Substitutions in an antibody Fv directed at a Neisseriaceae cupin domain protein

Target, the cupin domain protein: MKNIKIQLFAILISLSAAAAPAAETAQGTGKVFEGENYTVIRETLPKGKEIPRHNHPGHTLLVTQTKGRSVFLFDGGKRQELRPGSVLKADGSEYVAIKITADSEFVIVLVKDGAR

Starting Fv: VH: QVQLVESGGGVVRPGRSLRLSCAASGFTFSDYDMNWVRQAPGKGLEWVAYIRSNRSKKYYRDSVKGRFTISRDDSKNTLYLQMNSLRTEDTAVYYCARLSPFKLPDGINVYSIDVWGLGTTVTVSS VL: DIVMTQSPLSLSVTPGEPASISCRSSQSLQLLKEYSDLDWYLQKPGHSPQLLIYLASRRLSGVPDRFSGSGSGTEYTLKISRVEAEDVGVYYCMQSLHKRYTFGQGTKLEIK

The predicted pose of the binder on its target:
């Protein structure tokens, strides 16, 4: 079971005020990058896992399915099936539930809306 | 400390209009979806209208659609219900209600109506 | 819209005895198999409603553990293991599957 809403990676900022790396990569799960206006999450979820209806107010939701298969269920009976290579963009105020129909991996990006 | 306070109720004749207000305090109003729920004298609860936090969606029960308008002014932390063409069957106590998050063990928030005001009474009679 | 039907509509209970309230929906409240979008409310006399249970079985913080909810699909139950005088009021189930919320008719609980 993973805490998707707020995973606090306590990134201890060391005394290096010098150069931030030009690029960074991440391989683990959870919040892998967190900037002032965005959060990037990598998730692995097993077949049969369900995520109940929820939303992300004040954000734009971007989801890339990198492995497996899932169904995103929106209010009004709307549904989107995702498979490897699918990219979903949603207004974060929309409520969504998720069914994992095959062992899945995702990259999830939450971007704060507007001039935040 | 979270509080909702309704106002604007009164006694009016059929066909008239009223505007209800709901003052919110103790929370960041602009982050929350809001509802109006009513209760006729001696009767059960009846949902009336919903507005999303960013105003992108509004829903109404069928019996009020076209007559009632839900709106919000986030700068004033205030929810509104404009009620036009009032009918005797609109007589009720009107509650302002907040859709609130609840955290599941896996950290996901789910939402249920949990913060209610005290209500304001609307009486439509001839 | 989803029709919610409660039974009984009225209960009279001796303090310390259990009470059980049923709620049936016109369609399944399980968009997902693990979750039921069903909430329970209590309205005490002269007060606004208060949330007791969400997702069919999860008690709101501060709600006594003598209250329990269960059920799935279209049938749900609220139980009070030992009724106390403060439990008097009207109980409502509400579907939260759709934002066009609908309530049951209410069940009035009284003390004998």
């Amino acid at each position: 079971m993973k805490n998707i809403k707020i995973q606090l990676f306590a990134i201890l900022i060391s005394l290096s005020a010098a150069a931030a790396p030009a690029a960074e990569t991440a391989q683990g799960t959870g919040k892998v990058f967190e900037g002032e206006n965005y959060t990037v999450i990598r998730e692995t979820l097993p077949k049969g896992k369900e995520i109940p209806r929820h939303n992300h107010p004040g954000h734009t939701l971007l989801v890339t399915q990198t492995k497996g298969r899932s169904v995103f269920l929106f209010d009004g009976g709307k549904r989107q099936e995702l498979r490897p290579g699918s990219v979903l963009k949603a207004d974060g105020s929309e409520y969504v539930a998720i069914k994992i129909t095959a062992d899945s991996e995702f990259v999830i990006v939450l971007v704060k809306d507007g001039a935040r | 400390q979270v509080q909702l306070v309704e106002s604007g109720g009164g006694v009016v004749r059929p066909g008239r209009s009223l505007r209800l207000s709901c003052a919110a305090s103790g929370f960041t109003f602009s982050d929350y979806d809001m509802n109006w729920v009513r209760q006729a004298p001696g009767k059960g609860l009846e949902w009336v209208a919903y507005i999303r936090s960013n105003r992108s969606k509004k829903y109404y029960r069928d019996s009020v659609k076209g007559r009632f308008t839900i709106s919000r002014d986030d700068s004033k932390n205030t929810l509104y219900l404009q009620m036009n063409s009032l009918r005797t069957e609109d007589t009720a106590v009107y509650y302002c209600a907040r859709l609130s998050p609840f955290k599941l063990p896996d950290g996901i928030n789910v939402y249920s109506i949990d913060v209610w005001g005290l209500g304001t009474t609307v009486t439509v009679s001839s | 819209d989803i029709v919610m039907t409660q039974s009984p509509l009225s209960l009279s209970v001796t303090p310390g005895e259990p009470a059980s309230i049923s709620c049936r929906s016109s369609q399944s409240l399980q968009l997902l198999k693990e979750y039921s979008d069903l909430d329970w409310y209590l309205q005490k006399p002269g007060h606004s409603p208060q949330l007791l249970i969400y997702l069919a079985s999860r008690r709101l913080s501060g709600v006594p553990d003598r209250f329990s909810g269960s059920g799935s699909g279209t049938e749900y139950t609220l139980k009070i293991s030992r009724v106390e005088a403060e439990d008097v009021g009207v109980y409502y189930c509400m579907q939260s599957l759709h934002k066009r919320y609908t309530f049951g008719q209410g069940t009035k609980l009284e003390i004998k």

The starting Fv, the first baseline, covers target Glu50 to Asn55, a strand running into a loop, and reaches Leu73, Asp75 and much of Ser93 to Lys99. Binder residues are marked VH or VL and numbered sequentially along each chain; unmarked residues are the target's. All structures and effects on binding described here come from computation, not experiment.

The first candidate is VH N109D + VL Y35L. VH Asn109 only grazes Arg53 and His54, while VL Tyr35 rests against Glu50 and Pro52. Carrying this pair, the binder is predicted to attach less firmly. The leucine keeps Pro52 but misses Glu50, and neighboring VL Glu34 loses its backbone hydrogen bond to Glu50. The tyrosine ring may steady this loop, although the added VH charge could also matter.

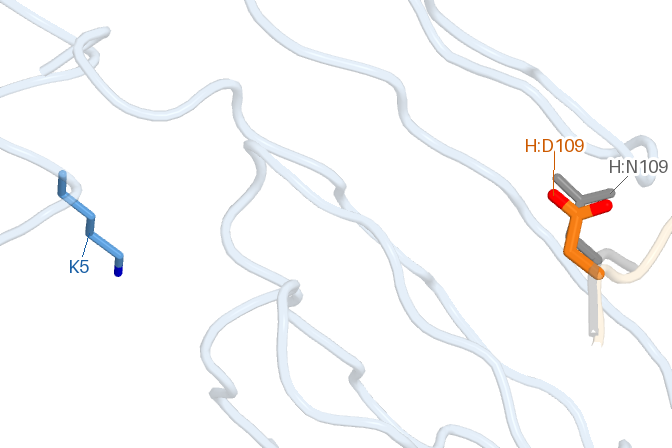
VH N109D is shown near Lys5, with the old side chain gray, the new one orange and target residues blue. These views use one predicted model apiece and draw its polar contacts as dashes; some don't hold up in repeat predictions, and the text doesn't count them.

VH D33T + VH Y111D replaces two residues that lie against Tyr95. VH Asp33 also hydrogen-bonds to that tyrosine, and VH Tyr111 to Asn55. The predicted affinity trails that of the baseline by a wide margin. No reliable pose emerges, plausibly because two supports for Tyr95 are removed at once.

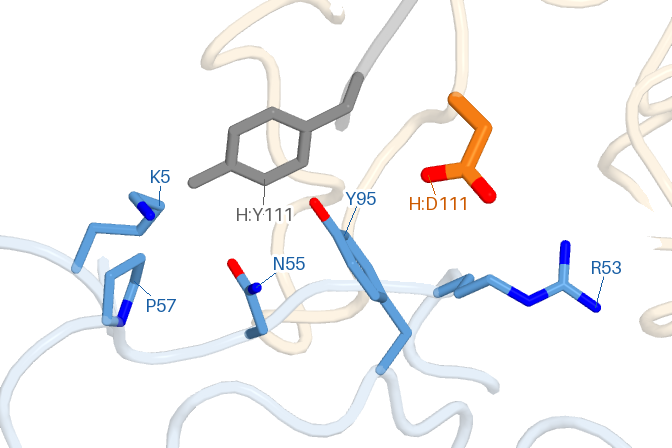
VH Y111D is overlaid on the earlier pose, near Arg53, Asn55 and Tyr95.

In VH D106F + VL K99T, the outgoing aspartate brushes Lys49 and the outgoing lysine leans on Tyr95. The change hurts modelled binding. The phenylalanine reaches Leu45 and the threonine hydrogen-bonds to Arg53 but leaves Tyr95. Also lost are the VH Arg52 salt bridge to Asp75, the VL Leu32 contact with Pro52 and the VL Leu97 backbone bond to Arg53, which probably outweigh the gains.

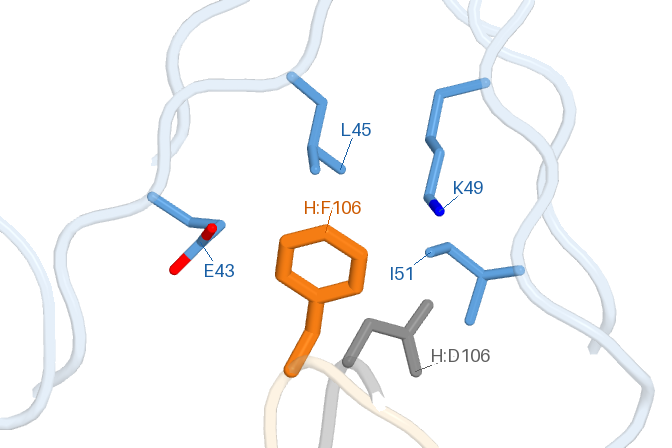
VH D106F is shown with Leu45, Lys49 and Ile51, the old binder overlaid on the new pose.

VH I108Q + VL D37W alters an isoleucine nestled against Ile51 and His54 and an aspartate salt-bridged to Arg53. Placed in the baseline, the pair seems highly unfavorable to computed binding. The Fv cannot be positioned with confidence. Glutamine makes a hydrophobic contact polar, and tryptophan cannot form a salt bridge, so either could be responsible.

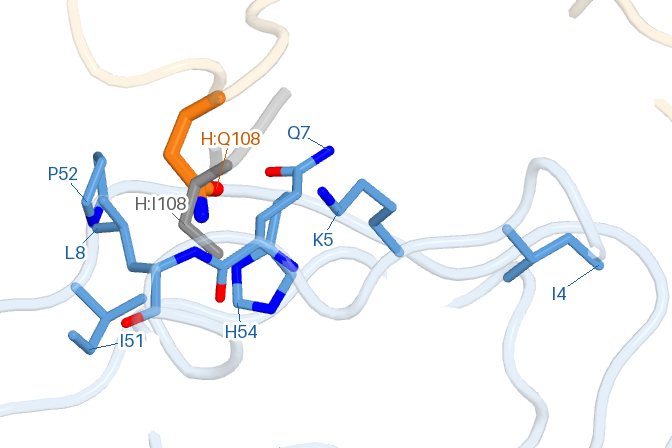
VH I108Q is shown with Ile51, Pro52 and His54.

VH S53P + VH N109P puts prolines in place of a serine with no lasting target contact and the asparagine that skims Arg53 and His54. With them, the binder is expected to hold less firmly. VH Pro53 lightly touches Pro57 and Ser93, VH Pro109 keeps the same faint contacts, and nearby residues gain some packing. These contacts do not explain the decline; proline may restrict the loops unfavorably.

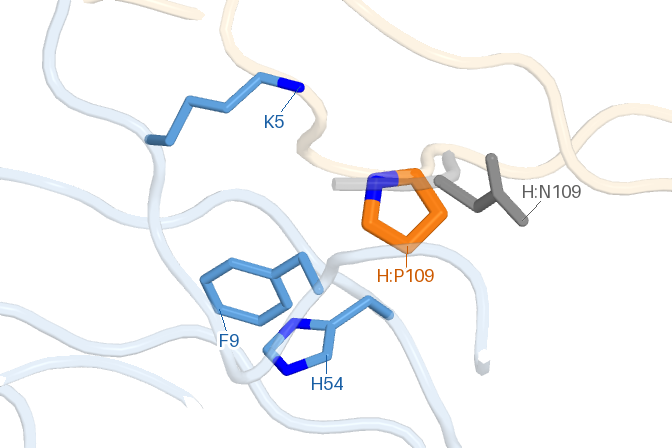
VH N109P is shown with Lys5, Phe9 and His54.

VH D106N + VL L32Y changes the aspartate near Lys49 and a leucine seated among Glu50, Pro52, Ala97 and Lys99. The computed affinity falls far below the baseline's. There is no dependable structure to inspect, but tyrosine may be too bulky for the leucine's niche.

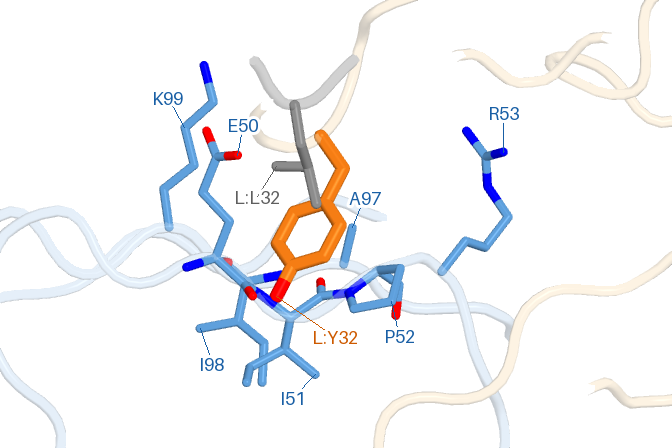
VL L32Y is overlaid on the earlier pose, among Glu50, Pro52, Ala97 and Lys99.

VH D106E + VL D37R lengthens the acid beside Lys49 and reverses the charge paired with Arg53. The change severely hurts predicted binding. The pose is unresolved, and repulsion between the new arginine and Arg53 is a likely cause.

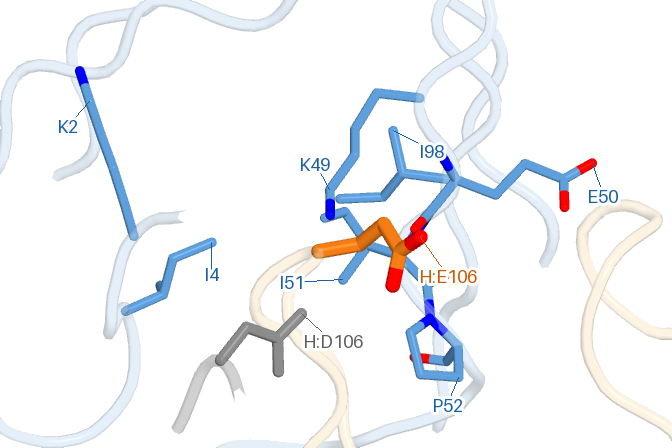
VH D106E is overlaid on the earlier pose, near Lys49, Glu50 and Ile51.

VH D33M + VH I108Q replaces the hydrogen-bond partner of Tyr95 and the isoleucine against Ile51 and His54. In the baseline, this combination appears strongly unfavorable to modelled binding. No convincing placement is found. Each substitution plausibly mismatches its surroundings, one removing a polar partner and the other a nonpolar one.

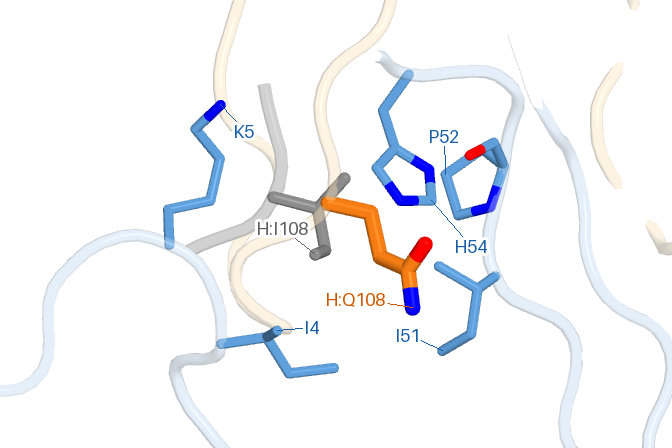
VH I108Q is overlaid on the earlier pose, beside Ile51, Pro52 and His54.

VL L31F + VL D37Y brings aromatic rings to the positions that contact Leu73 and Arg53, respectively. So altered, the binder is predicted to attach far less firmly. Its orientation is uncertain. As with tryptophan and arginine, tyrosine at VL 37 deprives Arg53 of an acid, a possible common cause, though each arrives with a second substitution.

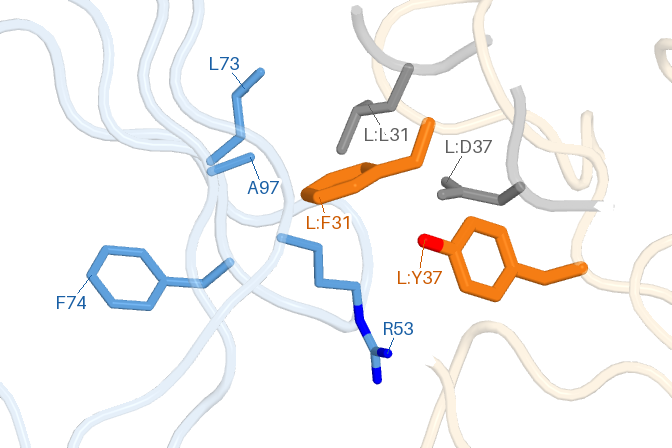
VL L31F + VL D37Y is shown with Arg53, Leu73, Phe74 and Ala97.

VH D106N + VL L97I changes the aspartate at the fringe of Lys49 and a leucine whose backbone hydrogen-bonds to Arg53. The expected affinity roughly equals that of the baseline, which is retained. The asparagine makes no steady contact, and the backbone bond persists. This tolerance points to VL L32Y as the likelier problem in the earlier pairing with VH D106N.

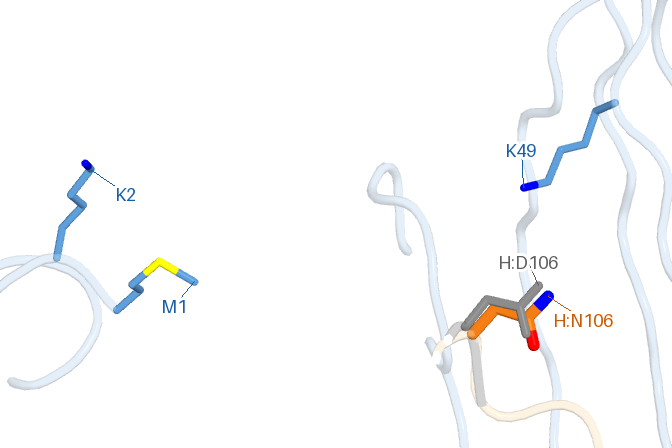
VH D106N is shown with Met1, Lys2 and Lys49.

VL D37E + VL L97F changes two partners of Arg53, one making the salt bridge and the other the backbone bond. The change helps predicted binding, and this candidate becomes the baseline. Both interactions survive, and the glutamate now also packs against Arg53. Its extra methylene may give a closer fit while preserving the charge, but the phenylalanine could share the credit.

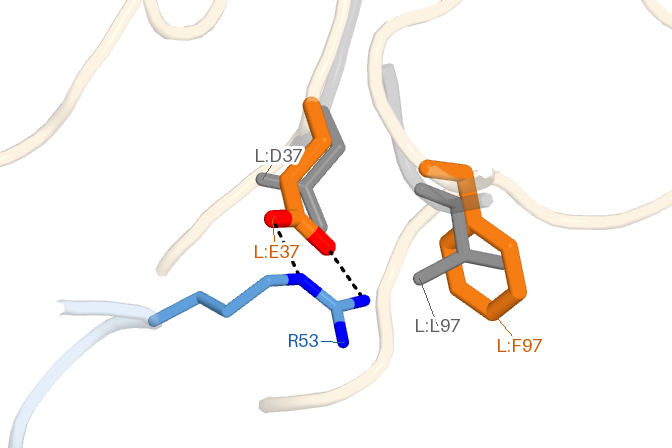
VL D37E + VL L97F is shown with Arg53.

The next candidate is VL E34D + VL F97V. VL Glu34 lies against Glu50 despite their like charges and bonds to it through the backbone, as VL Phe97 does to Arg53. Placed in the baseline, the pair seems unfavorable to computed binding. Both backbone bonds remain, and VL Lys33 gains a hydrogen bond to the Gly48 backbone. The aspartate, however, loses the packing on Glu50 while staying near its charge; that loss or the smaller side chain at VL 97 may be the cost.

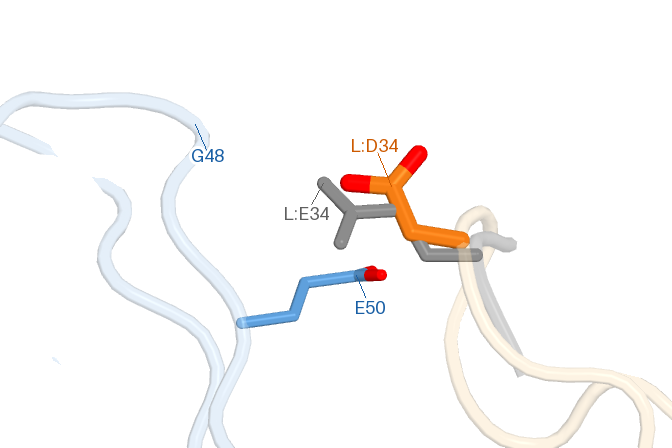
VL E34D is shown with Gly48 and Glu50.

VH S53Y + VL S96T replaces two serines. In this baseline the first just reaches Pro57 and Ser93, and the second has no stable target contact. Carrying both substitutions, the binder is predicted to attach more firmly, and it becomes the baseline. VH Tyr53 lies against Pro57 and Ser93 and hydrogen-bonds to the Gly58 backbone. VL Thr96 only grazes Arg53, and VH Asp33 loses its packing on Tyr95. The tyrosine, offering both a ring and a hydroxyl, probably contributes most, although it is not tested alone.

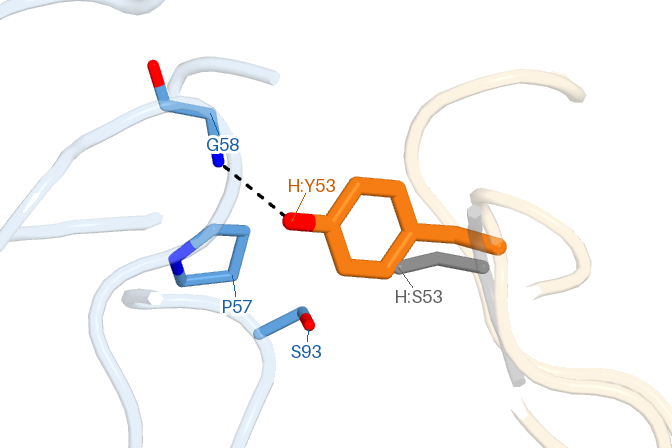
VH S53Y is shown with Pro57, Gly58 and Ser93.

VH I108V + VH Y111V changes the isoleucine on Ile51 and His54 and the tyrosine that lies against Tyr95 and Asn55, hydrogen-bonding to the latter. The modelled affinity trails far behind the baseline's. VH Val108 keeps both partners, whereas VH Val111 retains Tyr95 but loses Asn55 entirely. The missing ring and hydroxyl are therefore the likelier cause.

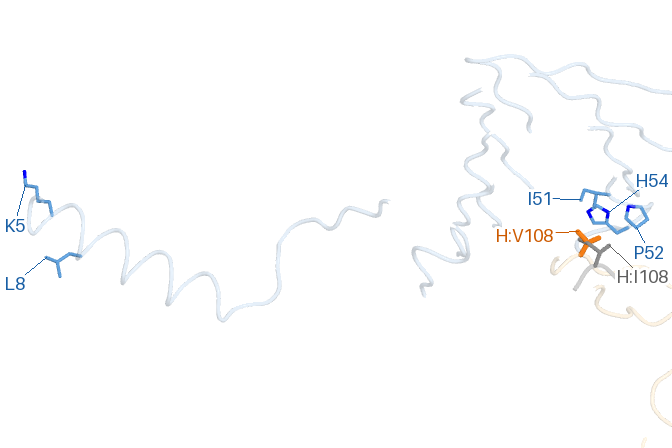
VH I108V is shown with Ile51, Pro52 and His54.

VL L29V + VL E34D shortens a leucine with no persistent target contact and the glutamate against Glu50. The change is about neutral for predicted binding, and the baseline stands. The valine stays clear of the target, and the aspartate again keeps its backbone bond without packing. VL Leu31 trades Leu73 for Arg53 and Ala97, while VL Leu32 leaves Ala97. The result suggests that the earlier decline with VL E34D owes more to VL F97V.

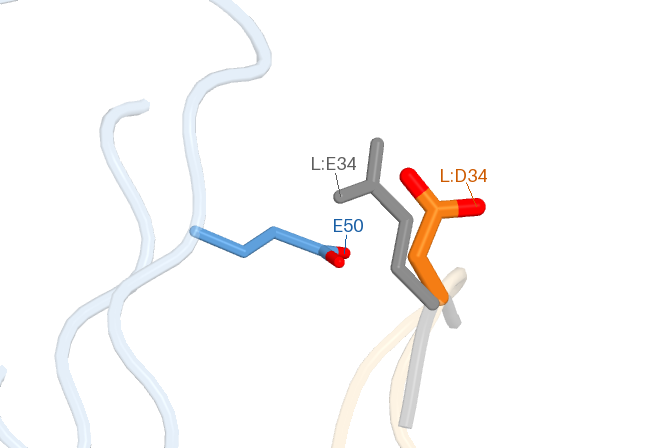
VL E34D is shown with Glu50.

The best design overall carries VH S53Y + VL D37E + VL S96T + VL L97F. It is predicted to bind far better than the starting Fv, and its interface is modelled with moderate confidence.

Final Fv: VH: QVQLVESGGGVVRPGRSLRLSCAASGFTFSDYDMNWVRQAPGKGLEWVAYIRYNRSKKYYRDSVKGRFTISRDDSKNTLYLQMNSLRTEDTAVYYCARLSPFKLPDGINVYSIDVWGLGTTVTVSS VL: DIVMTQSPLSLSVTPGEPASISCRSSQSLQLLKEYSELDWYLQKPGHSPQLLIYLASRRLSGVPDRFSGSGSGTEYTLKISRVEAEDVGVYYCMQTFHKRYTFGQGTKLEIK

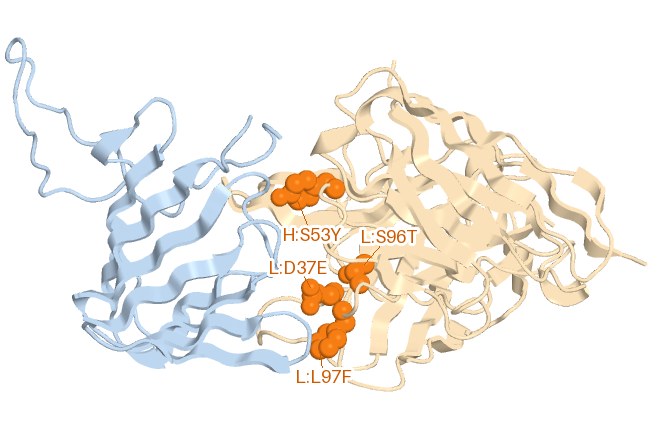
The whole final complex is shown with the target pale blue, the binder pale orange and side chains that differ from the start as orange spheres.

For this target, the predictions favor an acid at VL 37 facing Arg53, best as glutamate alongside VL Phe97. They favor tyrosines that both pack and hydrogen-bond, at VH 111 against Asn55 and Tyr95 and at VH 53, tested with VL Thr96, against Pro57, Gly58 and Ser93. VH Ile108, VL Leu32 and VL Tyr35 supply nonpolar surface along Glu50 to His54, and VH Asp33 gives Tyr95 a polar partner. The VH Arg52 salt bridge to Glu94 and the packing of VH Leu104 and VH Val110 on Pro52 also feature, but are not probed. Conservative changes appear tolerated at VH 106, VL 29 and VL 34. With the caveat that all substitutions come in pairs, the predictions argue against aromatic or basic residues at VL 37, extra bulk at VL 32, glutamine at VH 108, prolines together at VH 53 and VH 109, and removing VH Asp33, VH Tyr111 or VL Tyr35.